# Mutating an antibody Fv against a STAS domain protein

The target, a STAS domain-containing protein from the Rhizobium/Agrobacterium group: MVPEILTLPSSLSIRGITAAHESLLDALKTNKAVTIDIPADAHADLSFIQLIEASRVYARTEGKYVTLMKPASQSVLDTLRRGGFLNDMDEASRLFWLHGKEIQ

The starting antibody Fv: VH: QVQLQQPGAELVKPGASVRLSCKASGYTFKKGSIYWVRQRPGQGLQSIGGIDLESGSTNFNERFKTKATLTVDKSSSIAYLQLNSLTSEDSAVYYCTRLLEVDGIRLLDYWGQGTLVTVSA VL: DIQMTQTTSSLSASLGDRVTISCRASQDIDFHINWYQQKPDGTVKLLIYYAVNYGSGVSSRFSGSGSGTDYSLTIKNLEQEDIATYFCQQFKSLPLTFGGGTKLEIK

Structure prediction before any mutation:
């Protein structure tokens, strides 16, 4: 057995976000630990980043664990950069999105 | 690029003390912890303890609390492990590593190259 | 202290093989386990943290699994660079404790 692994769809923009939101919410309500697997070819926008950030707040509040199986892909990293998330990134966010890698 | 620099070797006499250094670079030193791990010849890895670089708080493996002292020089970004009253049983490689502890997860993500301590007359 | 046991101290396998390295904790650690690779020159690298999450720059040929007291690291499509000793390590409680290691050799 592993933490609940939630594999997300490749479309993680406004049009695809509702299914991802429902899946993530259900996984976090029923499990103490959820690992998110983002497909390498996923198209993600700022709405996806905001959804994930909200889930991290929820998990922290409920004493649950949410992690990414792999560090952010280049596509997700680019979206994080455009949204200003890489500026002053705290240690918890650096572990979550980048698995501890330091941004230069 | 996170780097933890350790001297390669130290040769010391029985009964003496040694102070091992670990110079951290490539990240904000004051926001993390440095953890120390021992590996005797042919053996596995054994935790010694860690020091929080901002507060100076330490957490020791009970087996090492009288053998070892942990300190930090924040201005130079150097952590120190002092080993006291050395015997041949203390001959080992001593690693420093970065401890990340956030949201209930603890991990050792960057490791120094290790310092080989040899205790010999 | 939580004891971590890797009962297999060494393994031999061929290039291209799949191997599984096992680790048992003395009590339930609820996925609070990491895996490390120590190369023959002594360099140590984080492979897997929190049972399944990849360390930075780690190949997808590695994977972690398990629950409770029983955990595994799987390496598929073995390559020459995988010659190393692999350690599990629990972080459920302090002090952090390691398994005894499993040395992997490739024929």
């Amino acid at each position: 057995m592993v933490p609940e692994i939630l594999t997300l769809p490749s479309s993680l923009s406004i049009r695809g976000i509702t299914a991802a939101h429902e899946s993530l919410l259900d996984a976090l309500k029923t499990n103490k630990a959820v690992t998110i697997d983002i497909p390498a070819d996923a198209h993600a926008d700022l709405s996806f980043i905001q959804l994930i950030e909200a889930s991290r707040v929820y998990a922290r509040t409920e004493g649950k664990y949410v992690t990414l199986m792999k560090p952010a892909s280049q596509s997700v990293l680019d979206t994080l950069r455009r949204g200003g998330f890489l500026n002053d990134m705290d240690e918890a966010s650096r572990l979550f999105w980048l698995h501890g890698k330091e941004i230069q | 690029q996170v780097q933890l620099q350790q001297p390669g070797a130290e040769l010391v006499k029985p009964g003496a003390s040694v102070r091992l250094s670990c110079k951290a670079s490539g990240y904000t030193f004051k926001k993390g912890s440095i953890y120390w791990v021992r590996q005797r010849p042919g053996q596995g890895l054994q935790s010694i303890g860690g020091i929080d670089l901002e507060s100076g708080s330490t957490n020791f493996n009970e087996r090492f609390k009288t053998k070892a002292t942990l300190t930090v020089d924040k201005s130079s970004s150097i952590a120190y492990l002092q080993l006291n009253s050395l015997t041949s049983e203390d001959s080992a490689v001593y690693y420093c590593t970065r401890l990340l502890e956030v949201d209930g997860i603890r991990l050792l993500d960057y490791w120094g190259q290790g310092t080989l301590v040899t205790v010999s007359a | 202290d939580i004891q971590m046991t890797q009962t297999t101290s060494s393994l031999s396998a061929s290039l291209g093989d799949r191997v599984t390295i096992s680790c048992r904790a003395s009590q339930d650690i609820d996925f609070h386990i990491n895996w490390y690779q120590q190369k023959p020159d002594g360099t140590v690298k984080l492979l897997i943290y929190y049972a399944v999450n990849y360390g930075s720059g780690v190949s997808s040929r590695f994977s972690g699994s398990g629950s409770g007291t029983d955990y595994s690291l799987t390496i598929k499509n073995l390559e020459q660079e995988d010659i190393a000793t692999y350690f599990c390590q629990q972080f459920k409680s302090l002090p952090l404790t390691f398994g005894g290691g499993t040395k992997l050799e490739i024929k």

The site spans helical residues (including R60, E91, A92 and L95), strand residues (A33, T35, Y65 to L68) and loops near both termini (M1 to P3, H99 to E102). Antibody residues carry HC or LC for heavy or light chain, and unprefixed residues are the target's. Numbering is sequential along each chain.

All structures are predicted, and all effects come from comparing modelled interfaces, not from measurement. Each design is built on and compared with the template, the best design so far.

## 1. HC Y110F and LC N53Q

HC Y110F in CDR-H3 with LC N53Q in CDR-L2 underperforms badly in silico. In the template, HC Y110 only grazes G100 and K101, while LC N53 hydrogen-bonds to T67. Glutamine's extra methylene might misplace that bond, but the complex cannot be modelled confidently, so the cause stays open.

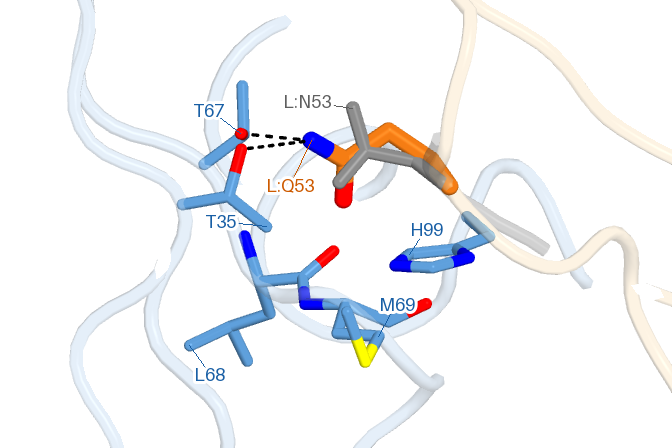
LC N53Q near T67 and M69, with the old side chain gray, the new one orange and target residues blue. Each close-up shows one of several predicted models, with close polar atoms joined by dashes; only those that persist from model to model count as bonds in the text.

## 2. HC Y27N and LC Y49N

Pairing HC Y27N in CDR-H1 with framework mutation LC Y49N brings a large predicted loss. HC Y27 rests against E102, which asparagine hardly reaches. LC Y49 lies against L95 and H99 and hydrogen-bonds to H99, whereas its replacement holds no lasting contact. The LC H32 bond to Y65 also disappears. Asparagine is probably too short to replace these rings.

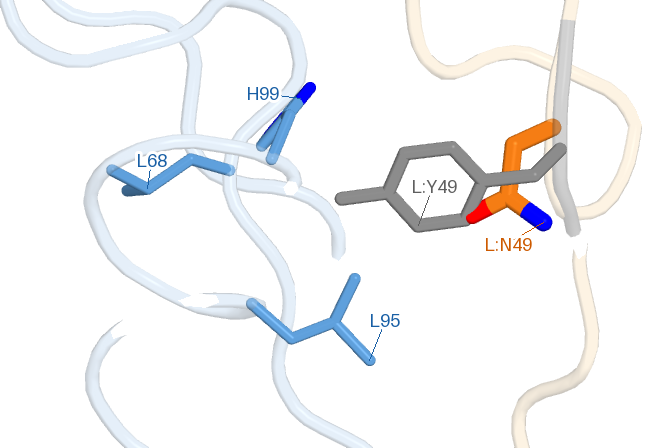
LC Y49N with L68, L95 and H99.

## 3. HC L100F and HC Y110N

HC L100F and HC Y110N, both in CDR-H3, are predicted to be harmful together. Phenylalanine turns leucine's glancing contacts with E91, L95 and G100 into real packing, while HC N110 slips off the target. HC R98 also ends up near the like-charged R94, which may offset the added packing.

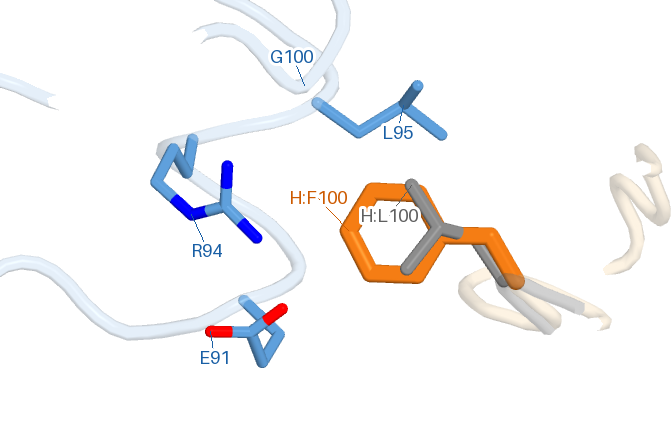
HC L100F with E91, R94, L95 and G100.

## 4. HC V102Q and HC D103N

With HC V102Q and HC D103N in CDR-H3, predicted binding is improved. Glutamine keeps valine's packing against E91, A92 and L95. HC N103 gives up aspartate's salt bridge to R60, instead contacting A92 and hydrogen-bonding to its backbone. Neutral amides may suit this partly nonpolar helix surface, even though HC I105 leaves Y65 and LC Y50 leaves A33. This design becomes the template.

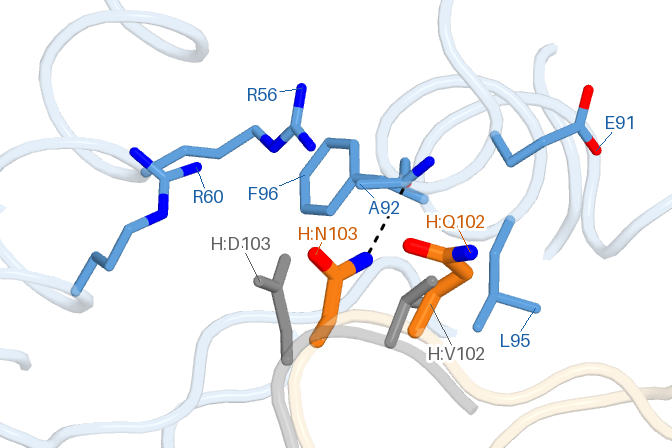
HC V102Q and HC D103N with R60, E91, A92 and L95.

## 5. HC Q102S and HC N103D

HC Q102S with the reversion HC N103D leaves predicted binding essentially unchanged. The small serine touches only A92, but aspartate trades the A92 backbone bond for the R60 salt bridge, and LC Y50 regains A33. These changes may cancel, suggesting that CDR-H3 has more than one workable arrangement. The template stays.

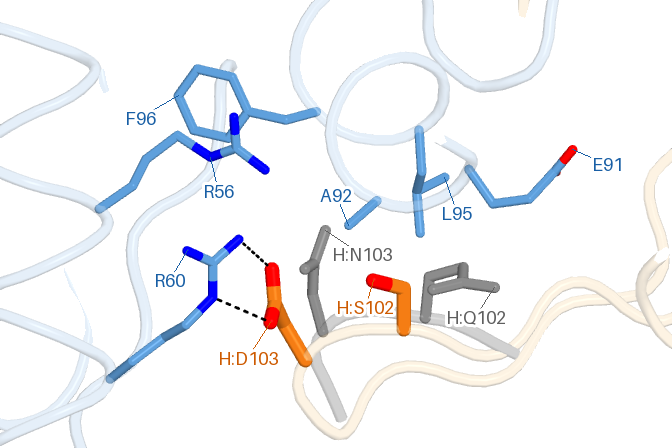
HC Q102S and HC N103D with R60, A92 and L95.

## 6. HC R98K and HC G104D

The CDR-H3 pair HC R98K and HC G104D sharply reduces predicted binding. Arginine bonds to the G100 backbone and forms a salt bridge with E102, while lysine merely brushes E91. HC D104 packs against and hydrogen-bonds to Y65, which glycine scarcely touched, and neighboring contacts reshuffle. Positive charge alone seems insufficient at HC 98, since lysine lacks arginine's reach and branched hydrogen-bond donors. Losing a flexible glycine could also contribute.

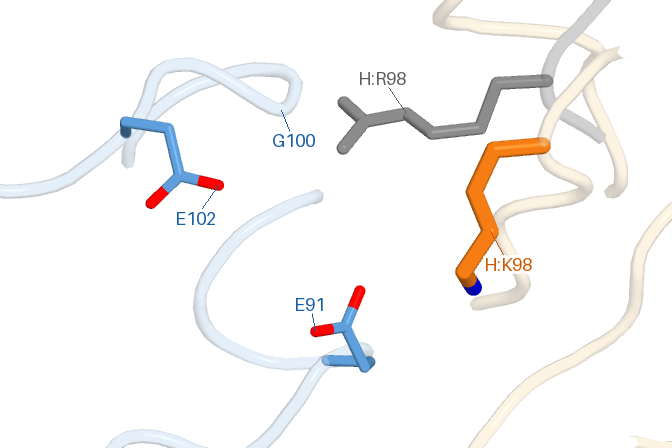
HC R98K with E91, G100 and E102.

## 7. HC R98N and HC L100Y

HC R98N with HC L100Y, again in CDR-H3, is predicted to be very harmful, and no reliable pose emerges. Asparagine cannot form arginine's salt bridge to E102, and tyrosine adds bulk where leucine only skimmed L95 and G100. Either could be responsible, and both echo earlier losses at these positions.

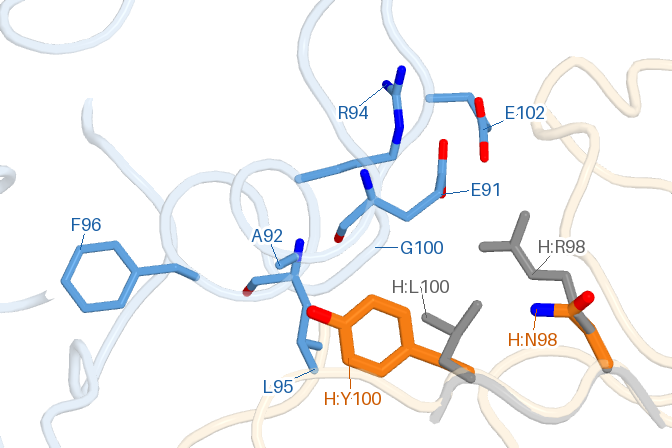
HC R98N and HC L100Y, laid onto the template's pose, with R94, L95, G100 and E102.

## 8. LC F31Y and LC Y49D

Combining LC F31Y in CDR-L1 with LC Y49D gives a severe predicted loss. The first adds a hydroxyl to a ring lying against V2 and P3. The second replaces the ring on L95 and H99 with a short, charged group, plausibly the greater disruption. The modelled complex is too uncertain to show new contacts.

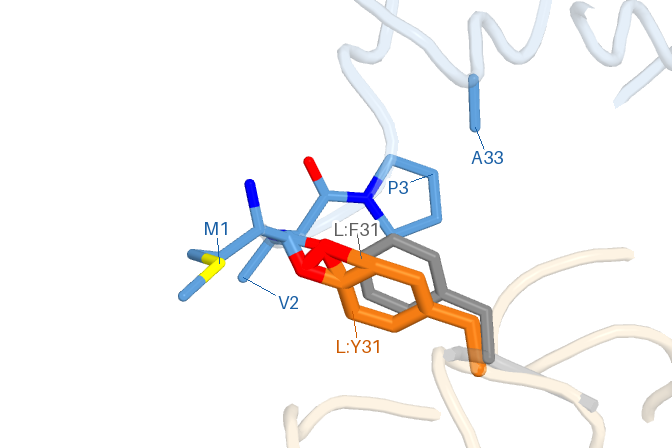
LC F31Y with M1, V2, P3 and A33.

## 9. HC I105L and LC Y49S

HC I105L in CDR-H3 with LC Y49S falls far below the template in silico. Leucine loosens isoleucine's packing on L95, and serine keeps none of tyrosine's contacts. Hydrogen bonds to A92 and Y65 vanish, and HC R98 approaches R94. Three small polar replacements of LC Y49 have now accompanied large losses, implicating its ring, although each came with another mutation.

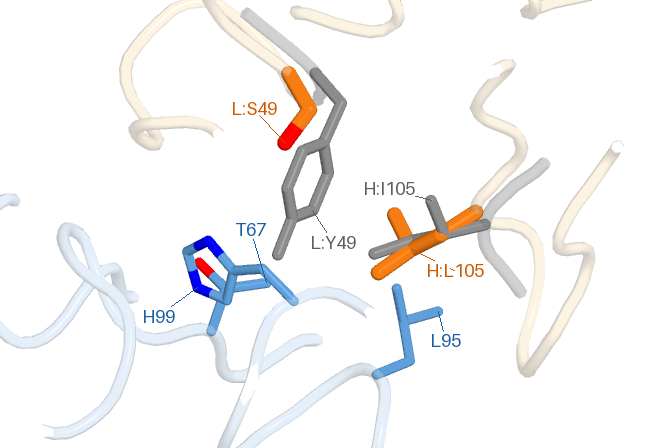
HC I105L and LC Y49S with T67, L95 and H99.

## 10. HC K31S and HC L107V

HC K31S in CDR-H1 with HC L107V in CDR-H3 outperforms the template in silico. Serine drops lysine's marginal contact with E91, while valine packs against L95, which leucine only grazed. The smaller side chain may let the loop settle differently: HC L100 now packs against E91, the HC E101 backbone bonds to E91, and HC Q102 bonds to the V66 backbone. In exchange, HC Q102 leaves E91 and HC N103 leaves A92. Both mutations are carried forward.

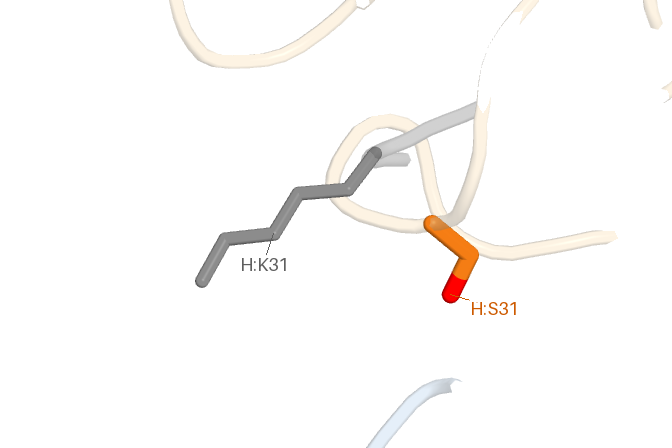
HC K31S, with no target residue close enough to be drawn.

## 11. HC L99E and HC E101S

In CDR-H3, HC L99E and HC E101S are predicted to be harmless but bring no gain. Position HC 99 remains at the fringe of E91. HC S101 keeps the backbone bond to E91 and adds another hydrogen bond to it. A backbone contact needs no particular side chain, which may explain the tolerance. The template is retained.

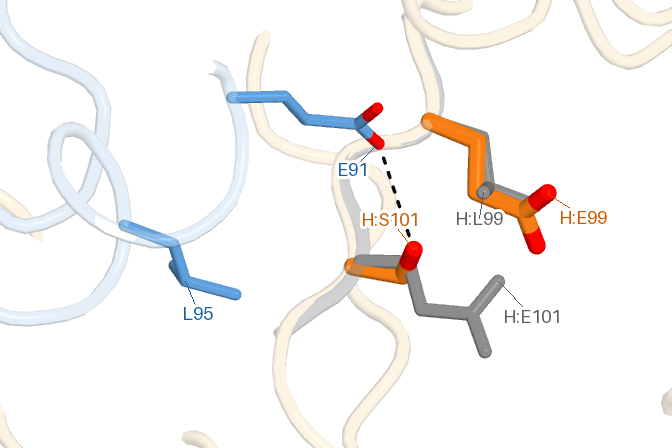
HC L99E and HC E101S with E91 and L95.

## 12. HC G26R and HC Y110L

HC G26R in CDR-H1 with HC Y110L makes little predicted difference, so the template stands. Both original residues only brush the target's C-terminal tail, and neither replacement engages it. HC Y27 loses E102 while HC L100 gains L95. Tyrosine thus looks dispensable at HC 110, which points tentatively to LC N53Q and HC L100F in designs 1 and 3.

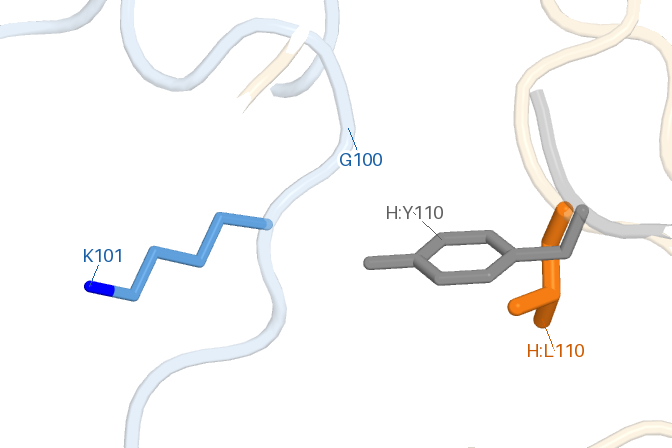
HC Y110L with G100 and K101.

## 13. LC H32F and LC A51V

LC H32F in CDR-L1 with LC A51V in CDR-L2 yields a predicted gain. Phenylalanine preserves histidine's packing against Y65 with a less polar ring, and valine reaches P3, where alanine had no stable contact. Nearby, LC Y50 packs against T67 and LC N53 bonds to the M69 backbone. A closer hydrophobic fit is a reasonable explanation, and the pair enters the template.

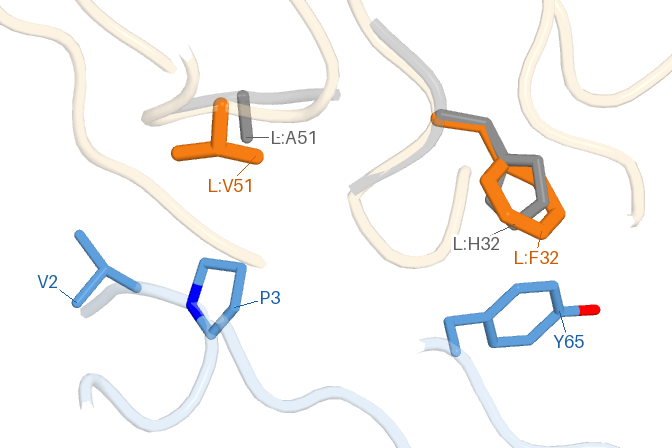
LC H32F and LC A51V with V2, P3 and Y65.

## 14. HC E101S and HC Q102S

Predicted binding holds steady with HC E101S and HC Q102S in CDR-H3. The backbone bond from HC 101 to E91 survives. HC S102 loses glutamine's reach to V66 and F96, but still packs against A92 and L95 and bonds to the A92 backbone. One backbone partner apparently substitutes for another. Neither mutation is kept.

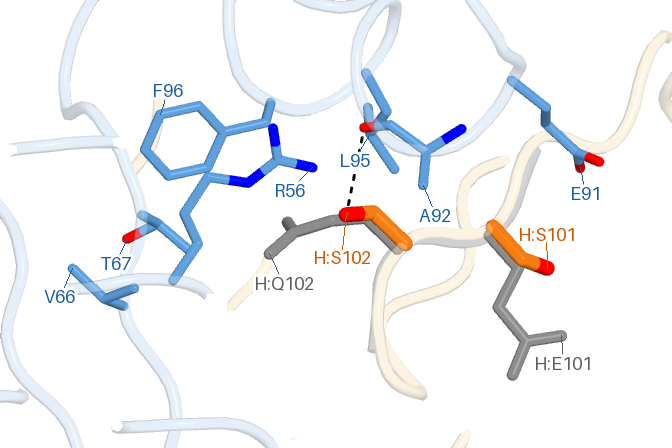
HC E101S and HC Q102S with V66, E91, A92, L95 and F96.

## 15. HC Q102S and LC F31N

HC Q102S with LC F31N is also neutral in silico, leaving the template in place. Serine behaves as in design 14. LC N31 exchanges phenylalanine's packing on V2, P3 and A33 for a bond to the M1 backbone, while LC Y49, LC Y50 and LC N53 each lose a contact. The contacts do not readily explain why this costs so little.

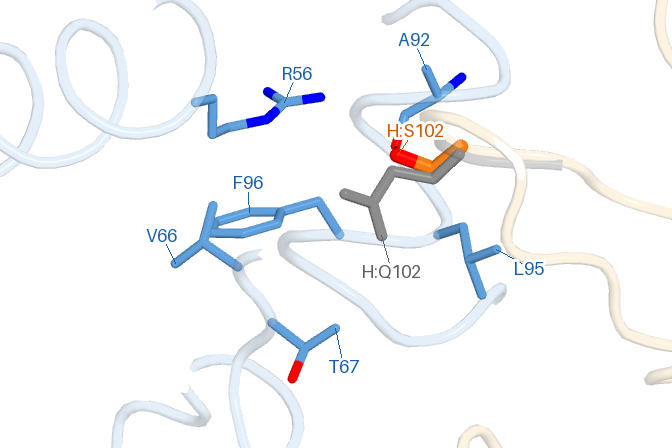
HC Q102S with V66, A92, L95 and F96.

## The resulting antibody and what the target favors

Design 13 is the best overall, far outperforming the start in silico with a confidently modelled interface. It carries HC K31S, HC V102Q, HC D103N, HC L107V, LC H32F and LC A51V.

Its sequence: VH: QVQLQQPGAELVKPGASVRLSCKASGYTFKSGSIYWVRQRPGQGLQSIGGIDLESGSTNFNERFKTKATLTVDKSSSIAYLQLNSLTSEDSAVYYCTRLLEQNGIRVLDYWGQGTLVTVSA VL: DIQMTQTTSSLSASLGDRVTISCRASQDIDFFINWYQQKPDGTVKLLIYYVVNYGSGVSSRFSGSGSGTDYSLTIKNLEQEDIATYFCQQFKSLPLTFGGGTKLEIK

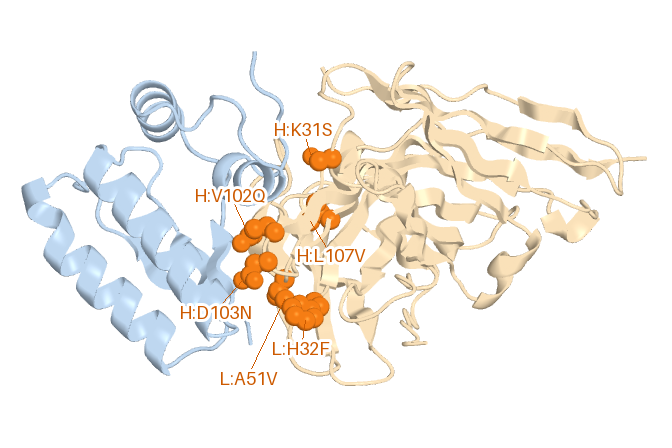
The final complex, with the target pale blue, the antibody pale orange and side chains that differ from the start as orange spheres.

The predictions favor two apparent anchors: arginine at HC 98 for G100 and E102, and tyrosine at LC 49 for L95 and H99. Around L95, they favor aliphatic side chains at HC 100, HC 105 and HC 107. Nearby, glutamine or serine at HC 102 can bond to the target's backbone, and asparagine serves at HC 103 without a salt bridge to R60.

On the light chain, the models favor phenylalanine at LC 32 against Y65, valine at LC 51 against P3, and asparagine at LC 53 for T67 and M69. HC 26, HC 99, HC 101 and LC 31 each tolerate a very different side chain, and HC 110 accepts leucine.

Because mutations came in pairs, each single-position preference is an inference. The predictions argue most clearly against replacing HC R98, even with lysine, or putting small polar residues at LC 49, and more tentatively against aromatic bulk at HC 100 or a longer amide at LC 53.